# Shaping a minibinder against a RimJ/RimL acetyltransferase

The target is a protein N-acetyltransferase of the RimJ/RimL family from Actinomycetes, or possibly one domain of it. Its binding site combines a helix, several strands and neighboring loops, offering both charged and nonpolar side chains to a 63-residue minibinder.

Target sequence: MVGPFSTSRLILRTFTLGDLDDVWAYQRRPEVARFMSWSARDREQSRCSLQQMVREDGLRVEGDCLTLAVVRRDTGRVVGHVELVWRSREHRRGELGYVLDPRHQGHGYATEAATAMLRYGFETFGLHRIVARCSTRNTASAQLMERLGMRREAHFRECAFGKGEWRDEYVYALLHAEWTRTAHRRGG

Starting binder: MFFMSQLERDARRFVRFNKRELGFDEERVLEAFQFQFGIDFDGSDPEFRHIARMLRRIYREVA

Predicted structure:
Amino acid sequence: MVGPFSTSRLILRTFTLGDLDDVWAYQRRPEVARFMSWSARDREQSRCSLQQMVREDGLRVEGDCLTLAVVRRDTGRVVGHVELVWRSREHRRGELGYVLDPRHQGHGYATEAATAMLRYGFETFGLHRIVARCSTRNTASAQLMERLGMRREAHFRECAFGKGEWRDEYVYALLHAEWTRTAHRRGG
Amino acid sequence: MFFMSQLERDARRFVRFNKRELGFDEERVLEAFQFQFGIDFDGSDPEFRHIARMLRRIYREVA
């Protein structure tokens, strides 16, 4: 079981079934679901999602996802999650994702949480390369990836169909060596 | 890096959990996916039939 990790304002920890009310509070929002493969969730859909996230507590085999609750230290509330998927054991590749409750945006929490997960992936788990993806229309996510120091490597046109439309995706990447060159400037 | 859509990535995580952790058979996995992702495999949208075929393939690949 991975974590918990502490940052200046957050705790990143594994989910428990007791997190349901907080998880549903953000998963029920249409703006959270807008760029996801799922639609705004009712409580039972969030319960099923939470059951899965509770089990995503470590990276043991290729294909595993590590999913951590983003908890505000000052309130103890879950305000989103960050995830890391182990894409390739042979080439030491991972993929970063996150979801943040929009009512808590504008405070740098997503950047802080994603930075902590990148640190785990590069410095503890030993990945060589981590990618992140977003819809080209999700400018907030693209800007976050750039703030993390990731480089845009691809624009895939009409690569995914969802919610009645074809979507373009950006792919951003960060190498361990690039992470190491800037890690001390970003703080801990 | 081989391209894999966001939906296929989410489907792999979903099938892995429901098969390995919950012990669902193939049909139960498809039913649960329809509920969780808001997809109706019996509907008229041909894209949903492609998604069902993808799920059955993934189910067979997950040991």

Every structure and binding outcome here is a prediction from a modeled interface, not a measurement. Each candidate is built on and compared with the template, the best design so far. All changes are made in the binder.

## Along the binder's first helix

L7F enlarges a first-helix leucine that grazes target S37. Does it hurt binding?

Prediction: Yes, it hurts binding. The phenylalanine packs against S37, but a small polar serine probably offers a large ring little reward. More contact need not mean a better fit.

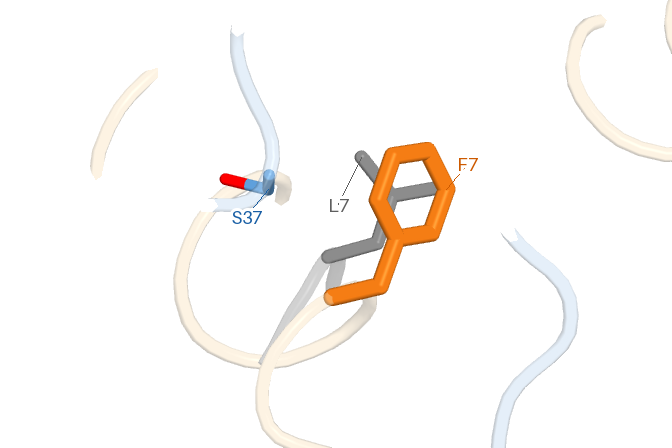
L7F beside target S37, with the old side chain in gray, the new one in orange and target residues in blue. Here and below, any dashes link polar atoms that lie close in one sampled model; the text follows the consensus of the predictions, so the two can differ.

F14I replaces a first-helix ring that only brushes target Q52 with a branched aliphatic side chain. Does it bring about stronger binding than the template's?

Prediction: No, binding weakens. The isoleucine also just brushes Q52. Binder F35 gains packing on target C48, while binder Q36 loses its hydrogen bond to the backbone of target Q45. These shifts do not clearly explain the decline.

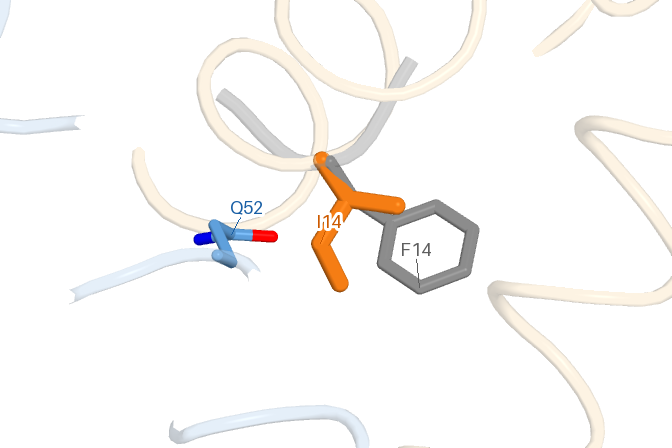
F14I beside target Q52.

F14A cuts the same phenylalanine, with its faint touch on target Q52, down to a methyl group. Would this count as an affinity-maturing change?

Prediction: Yes, it matures affinity, and F14A enters the template. Alanine still grazes Q52, and the shifts at binder F35 and Q36 recur, so they cannot alone explain the gain. In addition, binder R9 forms a salt bridge with target E169, and binder Q36 makes a backbone hydrogen bond to target R41. Small, helix-friendly alanine may let the binder settle in a way that neither bulkier residue allows.

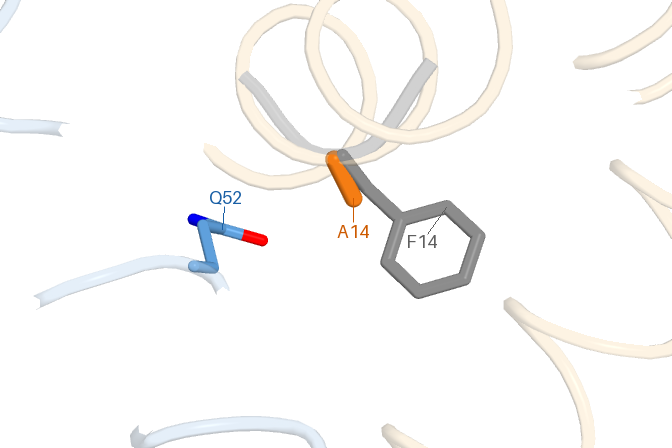
F14A beside target Q52.

F17H puts a smaller, more polar ring where the first helix packs against Q51, Q52 and R55 of the target's helix. Does it hurt binding?

Prediction: Yes, severely, and no reliable bound arrangement emerges. The likely reason is that the nonpolar stretches of these three target side chains need a broad hydrophobic face, which histidine lacks.

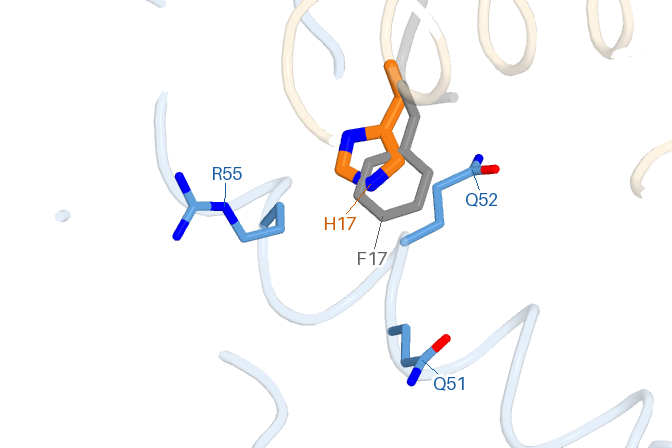
F17H laid onto the template's pose, with target Q51, Q52 and R55.

R16E reverses a charge that pairs with target D64 in the starting design, while F17L replaces the ring lying on target Q51, Q52 and R55. Does the pair outdo the template?

Prediction: No, binding weakens drastically, and the binder cannot be placed with confidence. Glutamate may repel D64, and leucine may cover the target's helix less well than a flat ring. Either change, or both, could be responsible.

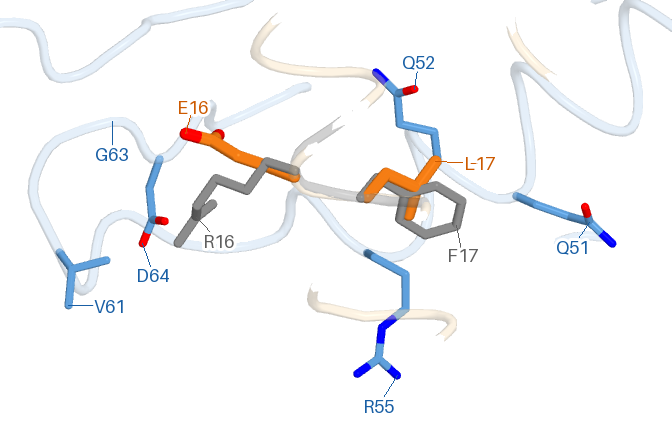
R16E and F17L laid onto the template's pose, with target Q51, Q52, R55, V61, G63 and D64.

## The binder's C-terminus

A63R adds a positive charge at the last residue, which has no consistent contact with the target. Would it mature affinity?

Prediction: No, affinity stays flat and the template stands. The arginine finds no lasting partner either, so it presumably remains in solvent.

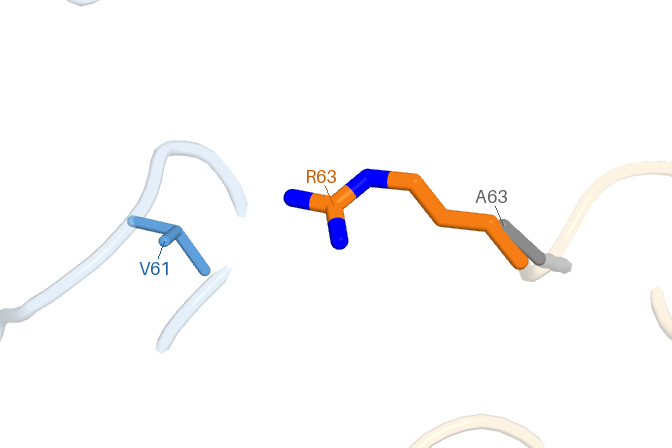
A63R with target V61.

## The first helix and its approach

R13K keeps the positive charge of a first-helix arginine that forms salt bridges with target E56 and E83 and packs on target C65. Does it hurt binding?

Prediction: Yes, it hurts badly, leaving no trustworthy model of the complex. Arginine's flat guanidinium group can donate hydrogen bonds in several directions. Lysine is shorter and ends in a single amino group, so it probably cannot serve both glutamates.

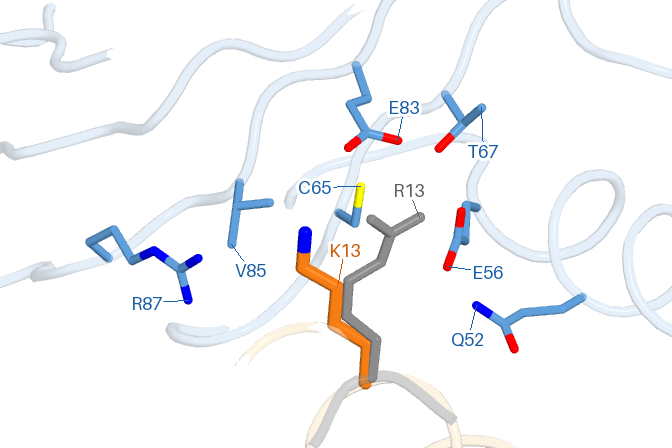
R13K laid onto the template's pose, with target Q52, E56, C65, T67, E83, V85 and R87.

M4S shrinks a residue in the N-terminal loop that has no regular target contact, and E21D shortens a first-helix acid paired with target R55. Together, do they strengthen binding?

Prediction: Yes, stronger binding results, and both changes join the template. D21 keeps the salt bridge, and S4 lightly touches target A160, R167 and E169. Binder S5 now packs on target R133 and hydrogen-bonds to E169. Binder R9 gains packing on target V85 and leaves the like-charged target R87, while binder F3 loses its packing on target F156. The start of the helix may be better seated, but neither change can be credited alone.

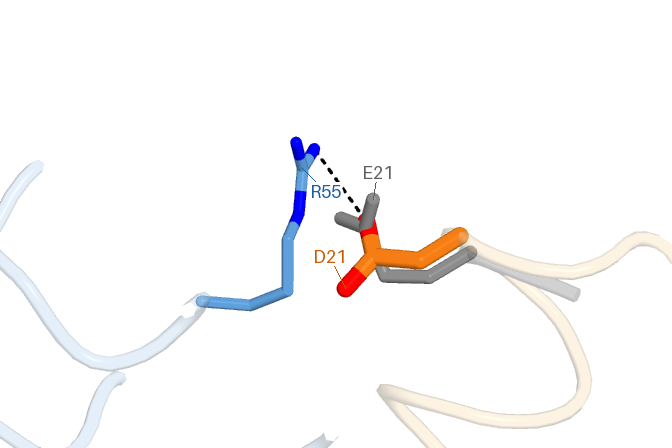
E21D beside target R55.

## The binder's second helix

Q36M and F37M alter neighbors in the second helix. Binder Q36 hydrogen-bonds to target Q52 and, through the backbone, to R41. Binder F37 packs on target S37 and W38 and shares a backbone hydrogen bond with S39. Would two methionines mature affinity?

Prediction: No, affinity is about level, so neither is kept. M36 trades the Q52 hydrogen bond for packing on target C48, S49 and Q52. M37 preserves the phenylalanine's contacts, and both backbone bonds survive, though binder S5 loses its bond to target E169. Gains and losses may roughly cancel.

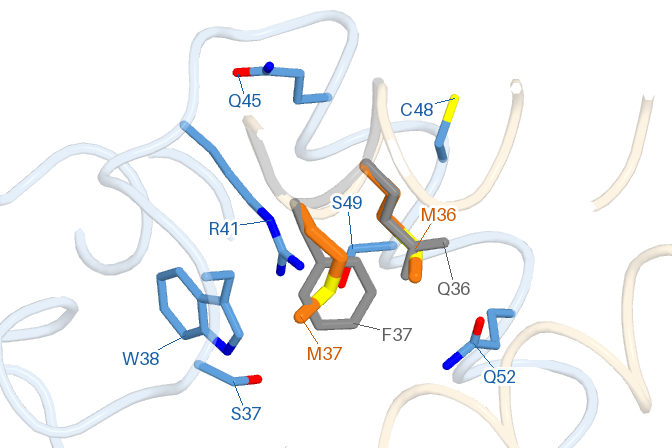
Q36M and F37M with target S37, W38, R41, Q45, C48, S49 and Q52.

## Facing the target's strands

R9E reverses the charge of a first-helix arginine that packs on target V85 and E95 and forms a salt bridge with E95. Does it hurt binding?

Prediction: Yes, by a wide margin, and the binder shifts position. E9 turns to target R87, packing on it and forming a salt bridge, while binder S5 swaps packing on target R133 for a hydrogen bond. The new ion pair apparently cannot make up for losing E95 and bringing an acid near the target's glutamates.

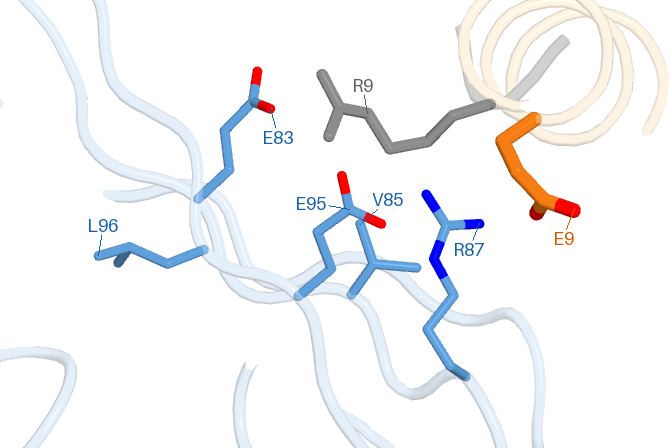
R9E with target E83, V85, R87, E95 and L96.

## Facing the target's loops

F37T puts a small polar residue in place of the second-helix ring that rests on target S37 and W38. Does it bind more strongly than the template?

Prediction: No, it matches the template and is set aside. Threonine keeps the packing on W38 and the backbone bond to target S39, while binder D10 picks up packing on target S37. As methionine also preserves that backbone bond, the main chain may matter more here than the ring.

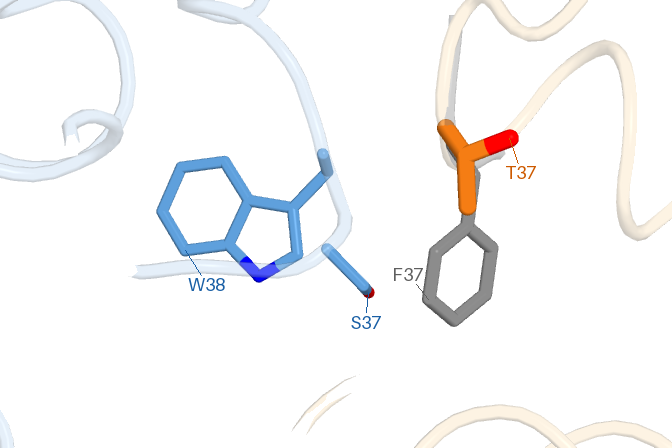
F37T with target S37 and W38.

F3Y adds a hydroxyl to an N-terminal ring that skims target C159, A160 and F161. Would this be an affinity-maturing change?

Prediction: No, affinity holds steady and F3 stays. Tyrosine only grazes target C159 and E169, and its hydroxyl gains no hydrogen bond to the target, which probably leaves it little to add.

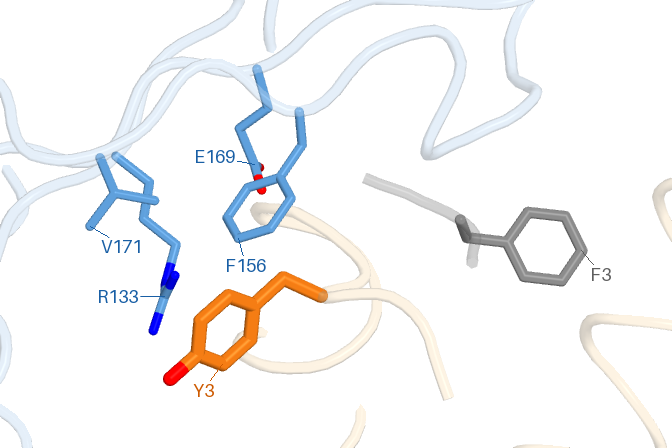
F3Y with the old binder laid onto the new pose, showing target R133, F156, E169 and V171.

E47Q removes the charge from a third-helix residue that packs on target F161 in the starting design. Does it hurt binding?

Prediction: No, binding is essentially unchanged, and the template keeps E47. Glutamine hydrogen-bonds to the backbone of F161, but such a bond may merely replace one made with water.

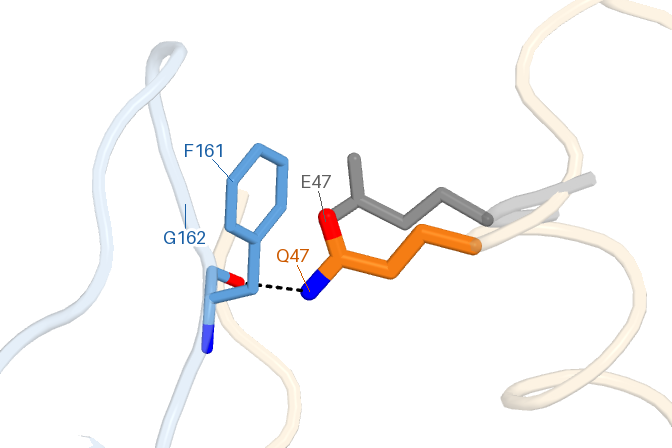
E47Q with target F161 and G162.

F2V shrinks another N-terminal ring that sits lightly against target C159, A160 and F161. Does it bring about stronger binding?

Prediction: No, binding equals the template's, and valine is not adopted. It makes no persistent target contact, suggesting that the ring's light touch is worth little.

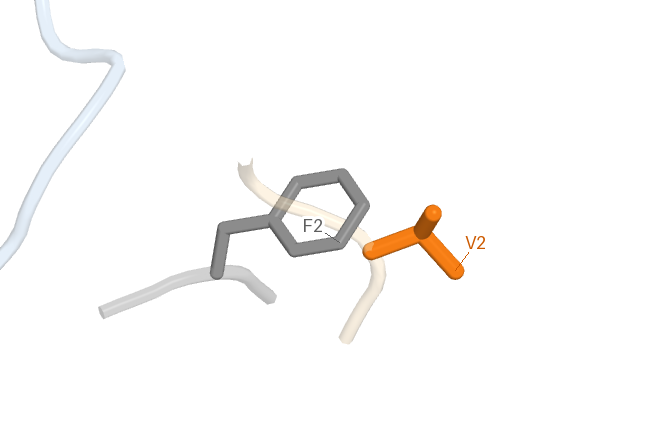
F2V, with the old binder laid onto the new pose.

F2S replaces that same loosely held ring with a small polar side chain. Would it mature affinity?

Prediction: No, affinity stays flat, so F2 remains. Serine has no stable contact, and binder S5 loses its contacts with target R133 and E169. Both the ring and those S5 contacts appear dispensable.

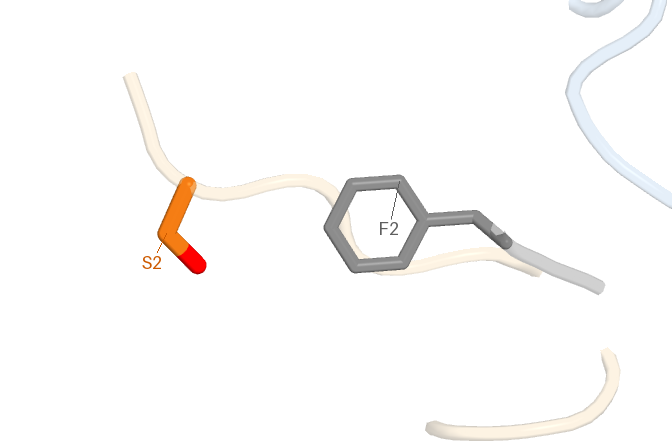
F2S, with the old binder laid onto the new pose.

## Around the target's helix

N18Y places a large aromatic residue at a first-helix position that has no sustained target contact. Does it hurt binding?

Prediction: No, it helps, and N18Y is carried forward. The tyrosine only brushes target C48, but binder Q36 gains a hydrogen bond to target R41 and packing on C48 and S49. The benefit may be indirect, with the ring steadying the second helix against the target.

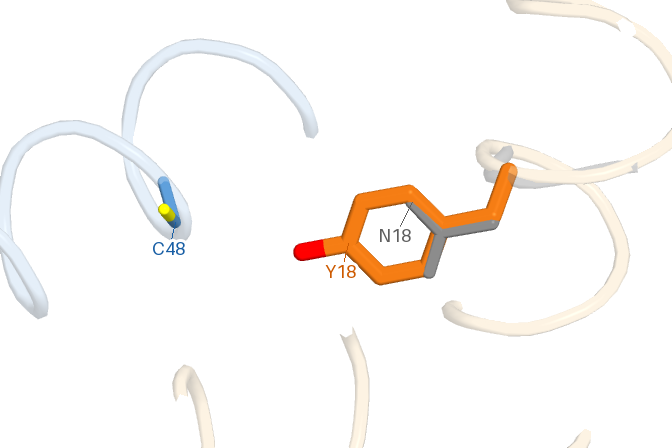
N18Y beside target C48.

Q36M, on its own, replaces a glutamine that now hydrogen-bonds to target R41 and Q52 and packs on C48 and S49. Does it bring about stronger binding than the template's?

Prediction: No, binding weakens, and Q36 stays. Methionine retains the packing and the backbone bond to R41, and binder E47 gains packing on target F161, but both side-chain hydrogen bonds disappear. In the earlier double change, methionine gave up one such bond and added packing. Here it gives up two and adds no packing of its own, which may explain the difference.

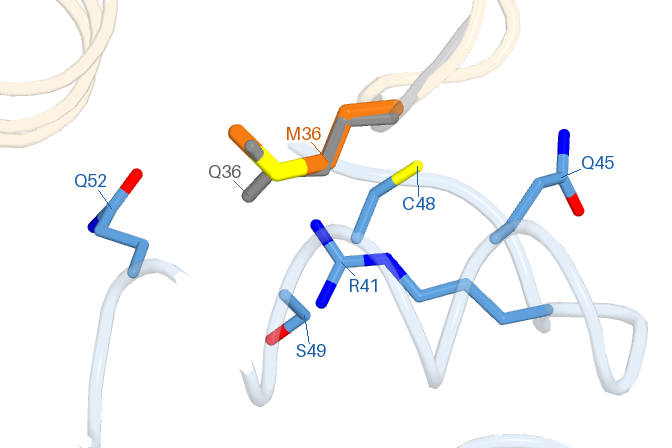
Q36M with target R41, Q45, C48, S49 and Q52.

## What this target wants from a binder

The best design carries M4S, F14A, N18Y and E21D. It is predicted to bind far better than the starting design, with a confidently modeled interface.

Final binder: MFFSSQLERDARRAVRFYKRDLGFDEERVLEAFQFQFGIDFDGSDPEFRHIARMLRRIYREVA

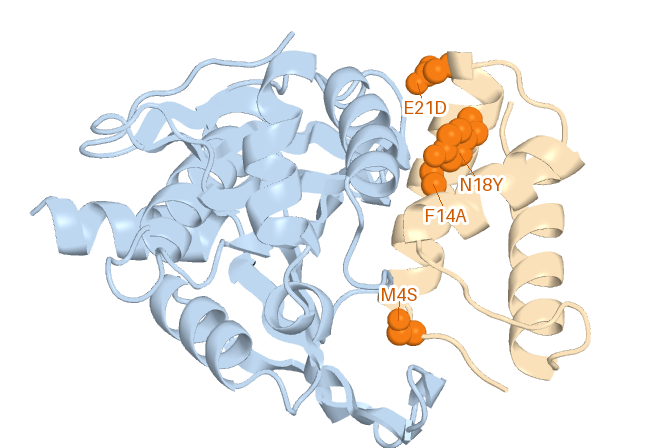
The final complex, with the target in pale blue, the binder in pale orange and side chains that differ from the start as orange spheres.

The predictions favor three anchors on the binder's first helix. R9 pairs with target E83 and E95, R13 bridges target E56 and E83, and F17 lies across target Q51, Q52 and R55. Nearby, binder D10 hydrogen-bonds to target S37, R20 pairs with target D64, and D21 rests on target R55. Alanine is preferred at binder position 14 and tyrosine at 18, though both barely reach the target. S4 and D21 are supported only as a pair.

On the second helix, the predictions favor a glutamine at 36 that can both pack and hydrogen-bond, beside binder F35 on target E44, Q45 and C48. Binder position 37 accepts several side chains while keeping its backbone bond to target S39. Positions 2, 3, 47 and 63 tolerate the changes tried, without gain.

Above all, the predictions argue against an acid at binder position 9, lysine at 13, histidine at 17, and R16E combined with F17L. They also disfavor phenylalanine at 7, isoleucine at 14 and methionine at 36 once the glutamine's hydrogen bonds are in place.